# Mutating a minibinder against a Streptomyces DUF1416 protein

The target was a DUF1416 domain-containing protein from Streptomyces.

Target sequence: MCGAKAGGPDASTIKPGETTIQGSVTRDGEPVTGYVRLLDSTGEFTAEVPTSATGQFRFYAAEGTWTVRALVPGGTADRTVVAQQGGLAEVAIAV

Starting minibinder: NEARPVRPNTKKEWRAYAAALVRKIARDFKAAGQSFEEMMDTVRSLLSDMRGYRKKFGAKGLLSALRRAVRKIYNQ

Here is the predicted structure of the unmutated complex.
């Protein structure tokens, strides 16, 4: 976990006990400014955040199956992630 | 860049949330060169992901209201 190449914020900043979904959004290998939407297992909208200056995002959510949708100028991309209670799910999204 | 699920409890709260989000995204996408119609594709995508809210609260007039908000930003 420490030093991982997943592209999300530093794992040491995760609040204790949280179930975490995080990662990065890139285009052509570079960070891209945009938005990331979290959809639950039924496809329902639950959260959306802007990416950081380095393309990063984080959600604190319940365990289960989620869809992470990146929305950037000119494109969208989805990734399915499975979050375990108290665990960290990392995802890299290329748009 | 960090969030938890947001659960609007009323029609008014949900529509205000959607409008605020659409305005924020529209300002960013306009600055990045996204066309009005490309931004409207994003609005339609957002509403398609709010199926439960649309069913629970009704969505009459919402797309039209969001289109007007986006147009206002794009005309600035």
């Amino acid at each position: 976990m420490c030093g991982a190449k997943a592209g999300g914020p530093d794992a040491s900043t995760i609040k204790p006990g949280e179930t975490t979904i995080q990662g990065s959004v890139t285009r052509d290998g570079e960070p891209v400014t945009g938005y990331v939407r979290l959809l639950d297992s039924t496809g329902e909208f639950t959260a959306e955040v802007p990416t950081s200056a380095t393309g990063q995002f984080r959600f604190y959510a319940a365990e289960g199956t989620w869809t992470v949708r990146a929305l950037v100028p000119g494109g969208t991309a989805d990734r399915t992630v499975v979050a375990q209670q108290g665990g960290l799910a990392e995802v890299a999204i290329a748009v | 860049n960090e969030a938890r699920p947001v659960r609007p409890n009323t029609k008014k709260e949900w529509r205000a949330y959607a409008a605020a989000l659409v305005r924020k995204i529209a300002r960013d996408f306009k600055a990045a060169g996204q066309s009005f119609e490309e931004m409207m594709d994003t609005v339609r995508s957002l509403l398609s992901d709010m199926r439960g809210y649309r069913k629970k609260f009704g969505a009459k007039g919402l797309l039209s209201a969001l289109r007007r908000a986006v147009r206002k930003i794009y005309n600035q």

All structures and binding outcomes described here were predicted by computer, not measured.

## 1. A3V + D49S

The A3V + D49S mutant was a much poorer predicted binder than the starting design. In the binder's second helix, D49 had formed salt bridges with target R37 and R69; serine kept a hydrogen bond to R37 but no charge pairing. In the binder's N-terminal loop, V3 lost alanine's backbone hydrogen bonds to target R58 and Y60. Either loss could have mattered.

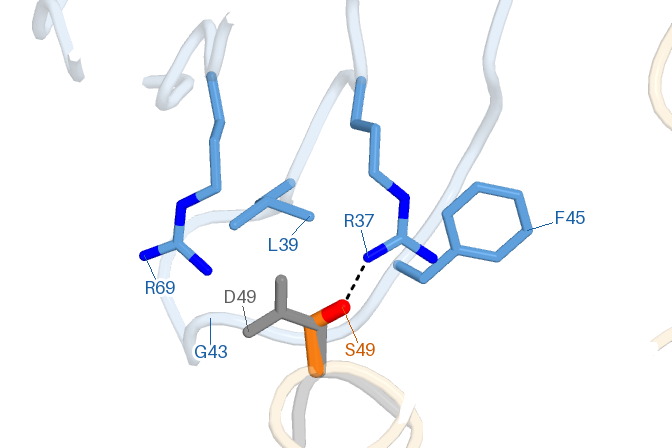
D49S near target R37, L39 and R69, with the old side chain in gray, the new one in orange and target residues in blue. These views use one predicted model apiece and draw its polar contacts as dashes; the text follows the consensus of the predictions, so the two can differ.

## 2. D49Y

On its own, D49Y came out far behind in the prediction. Tyrosine lay against target L39 and hydrogen-bonded to R69, but the salt bridges disappeared, as did the hydrogen bond from binder S45 to target R37. A neutral ring was probably a poor substitute for a carboxylate between arginines.

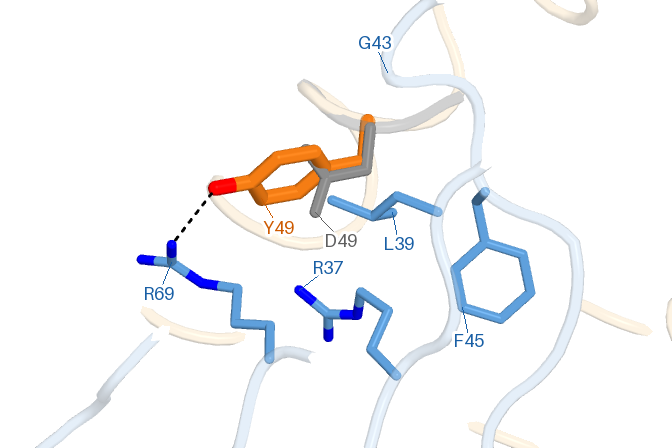
D49Y with target R37, L39, F45 and R69.

## 3. A3K + L46W

A3K + L46W was expected to hurt binding. K3 preserved the backbone pairing and reached target V49, while W46, in the second helix, touched target R37 and F45 as leucine had. Hydrogen bonds from binder V6 to target T46 and binder S45 to target R37 were lost, perhaps because the larger side chains disturbed the fit.

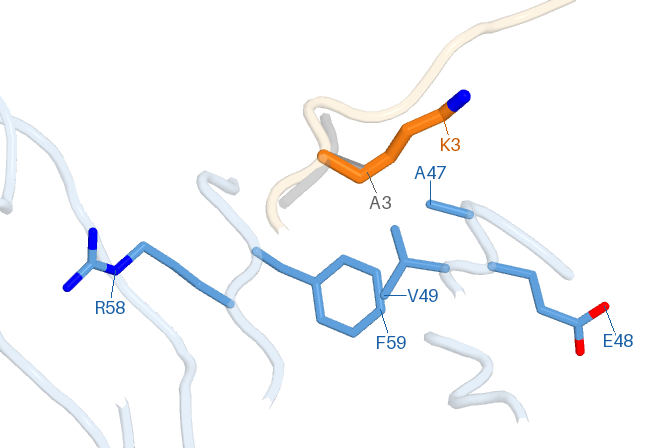
A3K with target V49, R58 and F59.

## 4. E2Y

E2Y left predicted binding essentially unchanged. Tyrosine gave up the salt bridge to target R58 but still rested against R58 and Y60, suggesting that packing could suffice at this loop position.

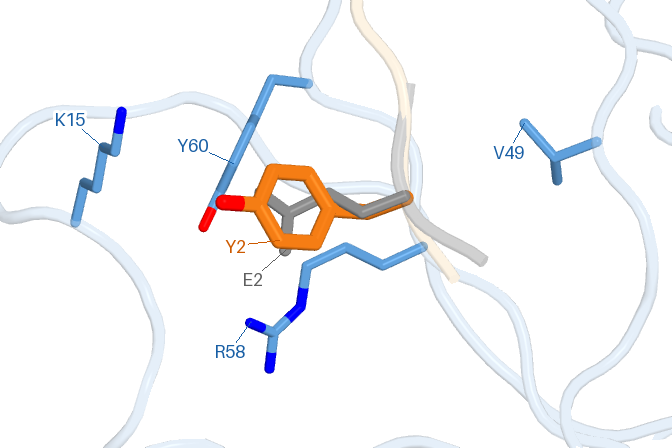
E2Y beside target R58 and Y60.

## 5. I25R + D41E

I25R + D41E came out level with the starting design in the prediction. In the first helix, R25 retained isoleucine's contact with target Y35 and added a salt bridge to E48, but brought its positive charge near target R37. These effects may have offset each other. Binder residue 41 had no lasting target contact in either form.

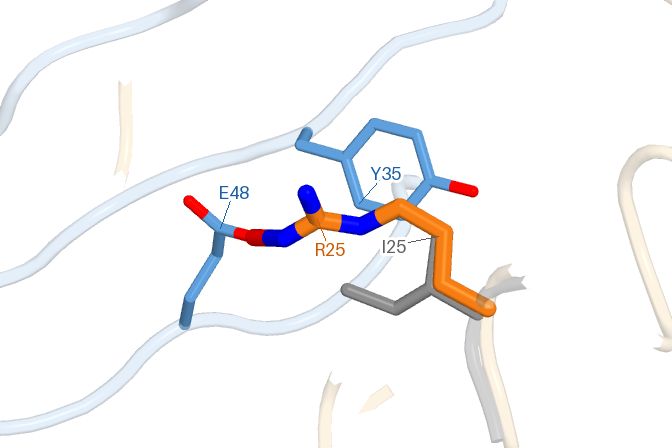
I25R near target Y35 and E48, with the old binder superimposed on the new pose.

## 6. E2L + R4V

The E2L + R4V mutant was a poorer predicted binder. E2 and R4 had formed salt bridges with target R58 and E18, respectively, and lain against Y60; neither replacement held a steady contact. The binder shifted, and its N1 lost hydrogen bonds to the backbone of target P50 and T51. The original pair probably helped anchor the loop.

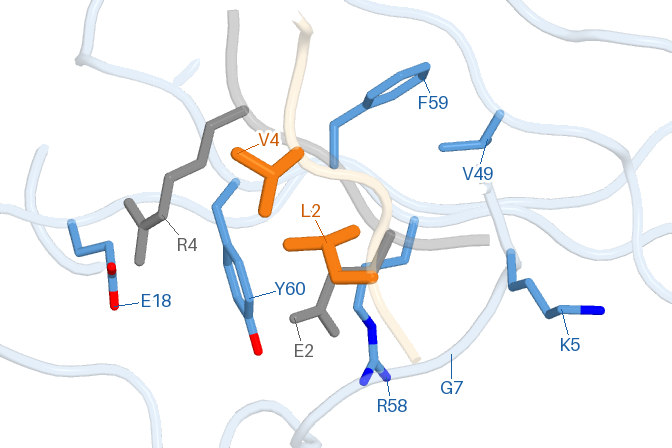
E2L + R4V with target E18, R58 and Y60.

## 7. D49R

Despite reversing a charge, D49R made no appreciable difference to predicted binding. Arginine lost the salt bridges and sat near the like-charged target R69, but kept the L39 contact and reached the backbone of target G43 with a hydrogen bond. That bond may have compensated, although the contacts did not fully explain the tolerance.

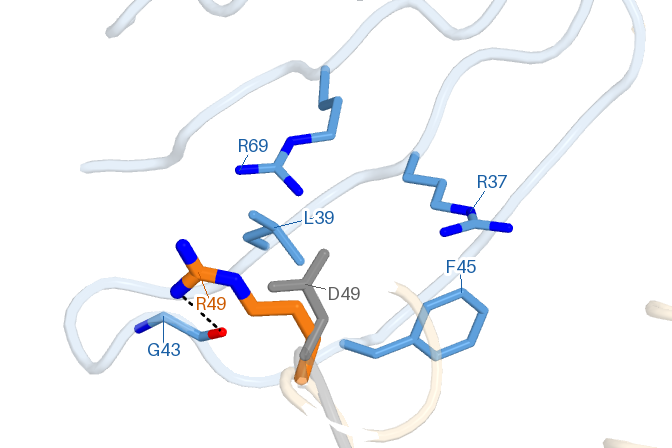
D49R with target R37, L39, G43 and R69.

## 8. I25R + R71E

I25R + R71E was a better predicted binder and replaced the starting sequence as the working design. R25 again lay against target Y35 and paired with E48, close to R37. Residue 71, in the binder's fourth helix, had no steady target contact before or after. Because I25R had been neutral alongside D41E, the new salt bridge could not be credited alone, and the contacts left the role of R71E unexplained.

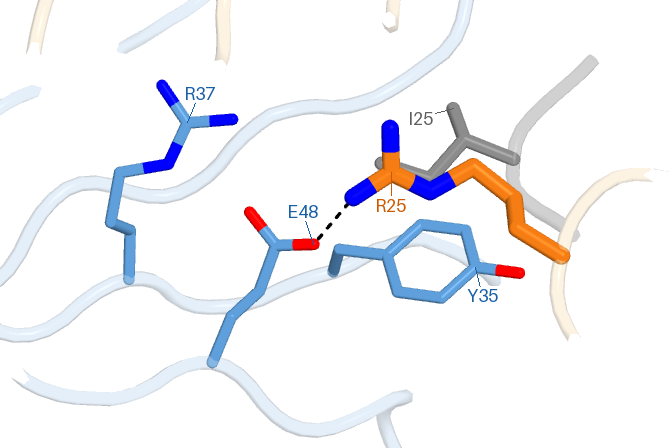
I25R with target Y35, R37 and E48.

## 9. A3V + D49E

A3V + D49E came out behind the working design in the prediction. E49 preserved the salt bridges to target R37 and R69, and V3 kept its backbone pairing. Nearby, however, binder P5 left target A61 and W66, and binder V6 lost its backbone bond to target T46. Keeping the charge was not enough, possibly because the loop was displaced.

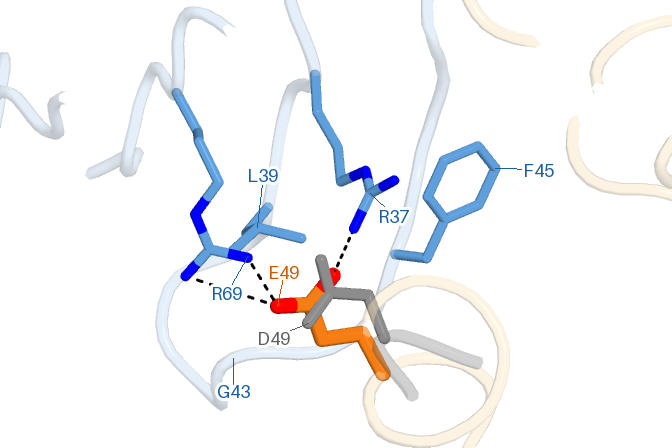
D49E with target R37, F45 and R69.

## 10. Y17L + L46S

Predicted binding held steady with Y17L + L46S. Both original residues had rested on target F45; L17, in the first helix, only grazed it, and S46 instead hydrogen-bonded to target R37. Binder L21 regained contact with F45, which may have helped make up for the lost packing.

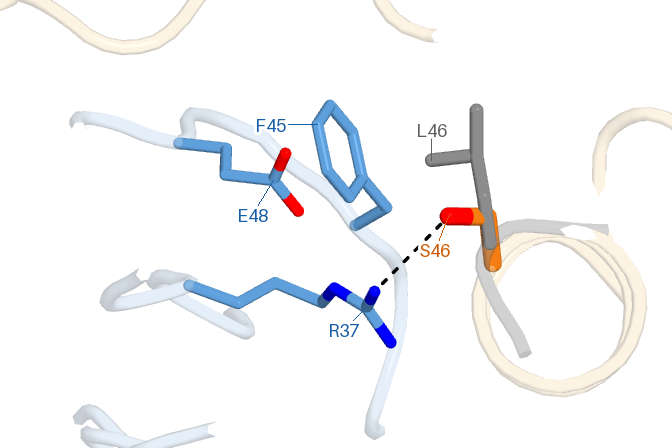
L46S with target R37 and F45.

## 11. A3R + R25F

A3R + R25F was expected to hurt binding severely. R3 kept the backbone pairing and added contact with target A47 and V49. F25 lay against target Y35 and E48 but could not form arginine's salt bridge. That loss was a plausible cause, though a bulky residue at position 3 may also have contributed.

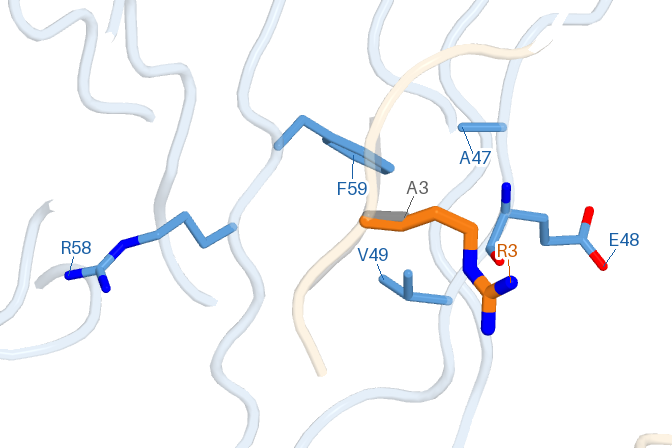
A3R with target A47, V49 and F59.

## 12. W14I + R51Y

The prediction put W14I + R51Y behind the working design. In the first helix, W14 had touched target F45, whereas isoleucine made no lasting contact. In the third helix, Y51 kept arginine's backbone bond to target E44 but no longer packed against that residue. Reduced coverage of this target loop may explain the decline.

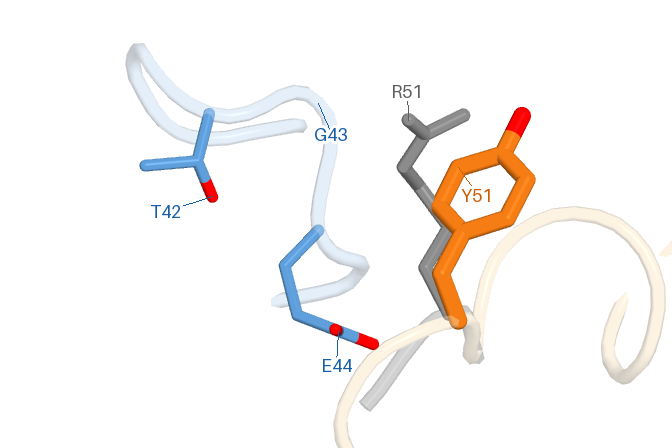
R51Y beside target T42, G43 and E44.

## 13. E2Y + R25L

The E2Y + R25L mutant was a far poorer predicted binder. Y2 traded its salt bridge with target R58 for contacts that included target K5, G8 and P9. L25 stayed on target Y35 but lost the pairing with E48. Since E2Y alone had been neutral in the starting design, R25L was the likelier cause, though it was not isolated.

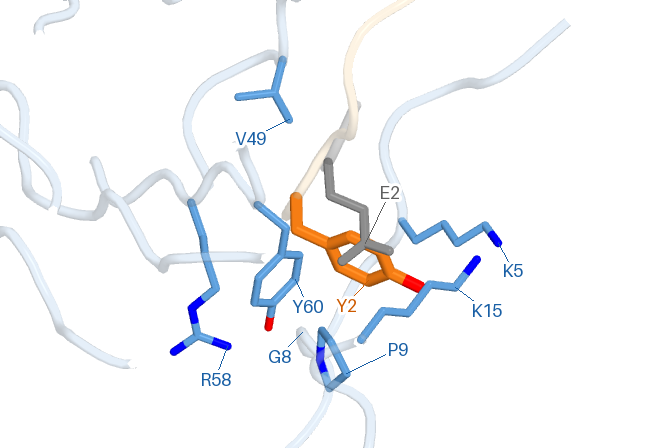
E2Y with target K5, G8, P9, R58 and Y60.

## 14. R25K

R25K was about as good a predicted binder as the working design. Lysine reproduced the packing on target Y35 and the salt bridge to E48, suggesting that a long, positive side chain mattered more than arginine specifically. The working design retained R25.

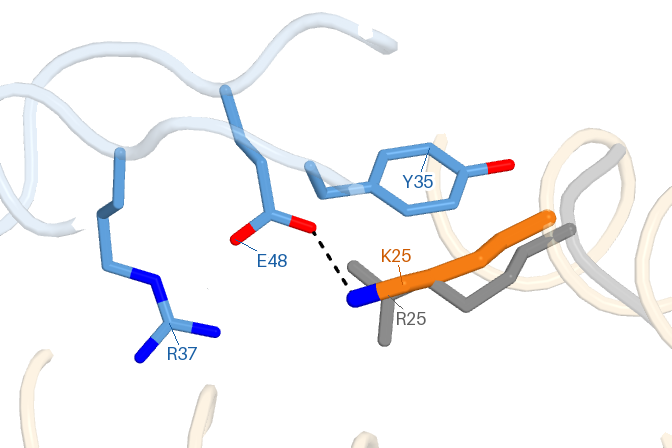
R25K with target Y35, R37 and E48.

## 15. A20S

A20S was neutral in the prediction. Neither alanine nor serine at this first-helix position made steady contact with the target, so the added hydroxyl apparently had little to act on.

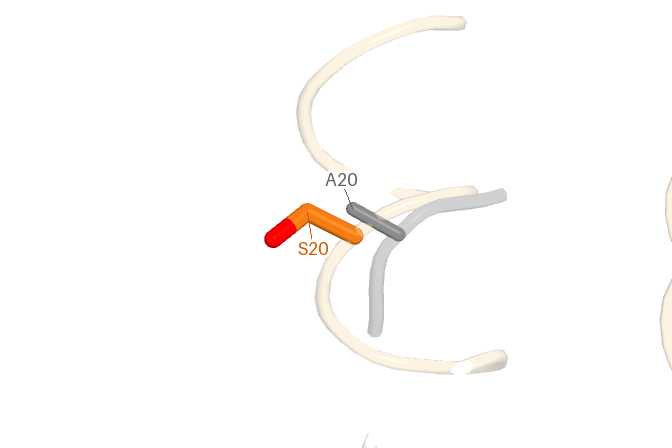
A20S, with no target residue close enough to be drawn.

## 16. T42Y

T42Y came out ahead in the prediction and joined the working design. In the binder's second helix, threonine had only brushed target R37. The longer tyrosine reached target E48, laying its ring against the side chain and forming a hydrogen bond. Binder R25 also no longer sat close to target R37, so relief of repulsion may have added to the benefit.

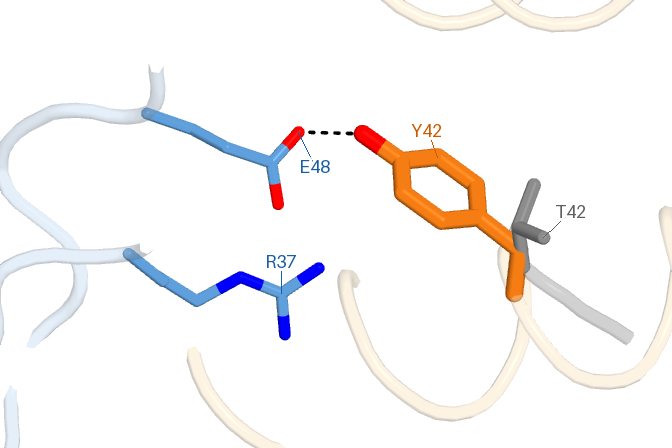
T42Y with target R37 and E48.

## 17. D49L

D49L was expected to hurt binding greatly relative to the new working design. Leucine touched target R37, L39 and F45 and kept the backbone bond to F45, but lost the salt bridges to R37 and R69. Hydrophobic packing apparently could not replace polar interactions here.

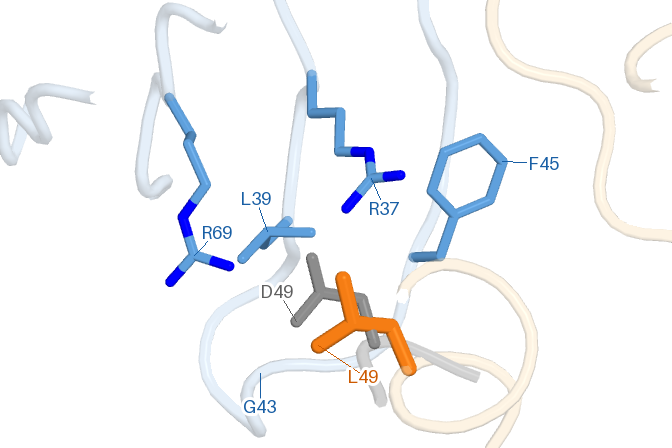
D49L with target R37, L39, F45 and R69.

## 18. W14N + R51T

W14N + R51T fell far behind the working design in the prediction. Both smaller side chains hydrogen-bonded to target E44, but the packing of W14 and R51 against it vanished, along with R51's bond to the target T42 backbone. Binder R4 also lost its salt bridge to target E18. The new hydrogen bonds seemingly did not repay these losses.

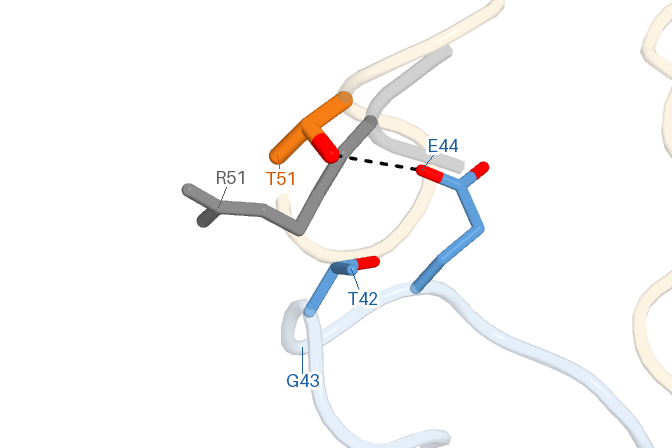
R51T beside target T42, G43 and E44.

## The final design

The best design carried I25R + T42Y + R71E. It was a much better predicted binder than the starting design, and its interface was modelled with confidence.

Final sequence: NEARPVRPNTKKEWRAYAAALVRKRARDFKAAGQSFEEMMDYVRSLLSDMRGYRKKFGAKGLLSALRRAVEKIYNQ

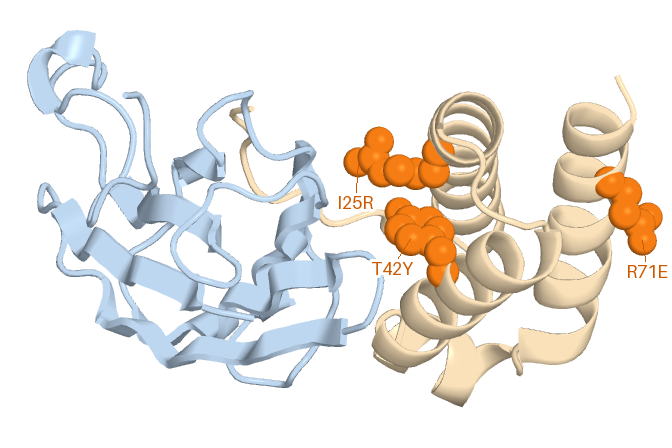
The final complex, with the target in pale blue, the binder in pale orange and side chains that differ from the start as orange spheres.

## What the predictions favored

The predictions favored engaging target E48 with a tyrosine at binder position 42 and a long, positive residue at 25, either arginine or lysine, that also lay against target Y35. Mutants that replaced R25 with a hydrophobic residue fared badly, though each carried a second mutation. E71 accompanied a gain without any steady target contact.

At binder position 49, aspartate paired with target R37 and R69, and only arginine matched it. Leucine and tyrosine were clearly disfavored, while serine and glutamate fell behind in combination with A3V.

In the binder's N-terminal loop, the predictions favored preserving backbone bonds to target T46, R58 and Y60. Every mutant that enlarged A3 lost ground, although none changed it alone. Position 2 accepted glutamate or tyrosine, but replacing E2 and R4 together with aliphatic residues was unfavorable.

Around target residues 42 to 45, the large binder side chains W14 and R51 were best kept, since both joint replacements were poorer predicted binders. Binder Y17 and L46, which covered target F45, were more forgiving.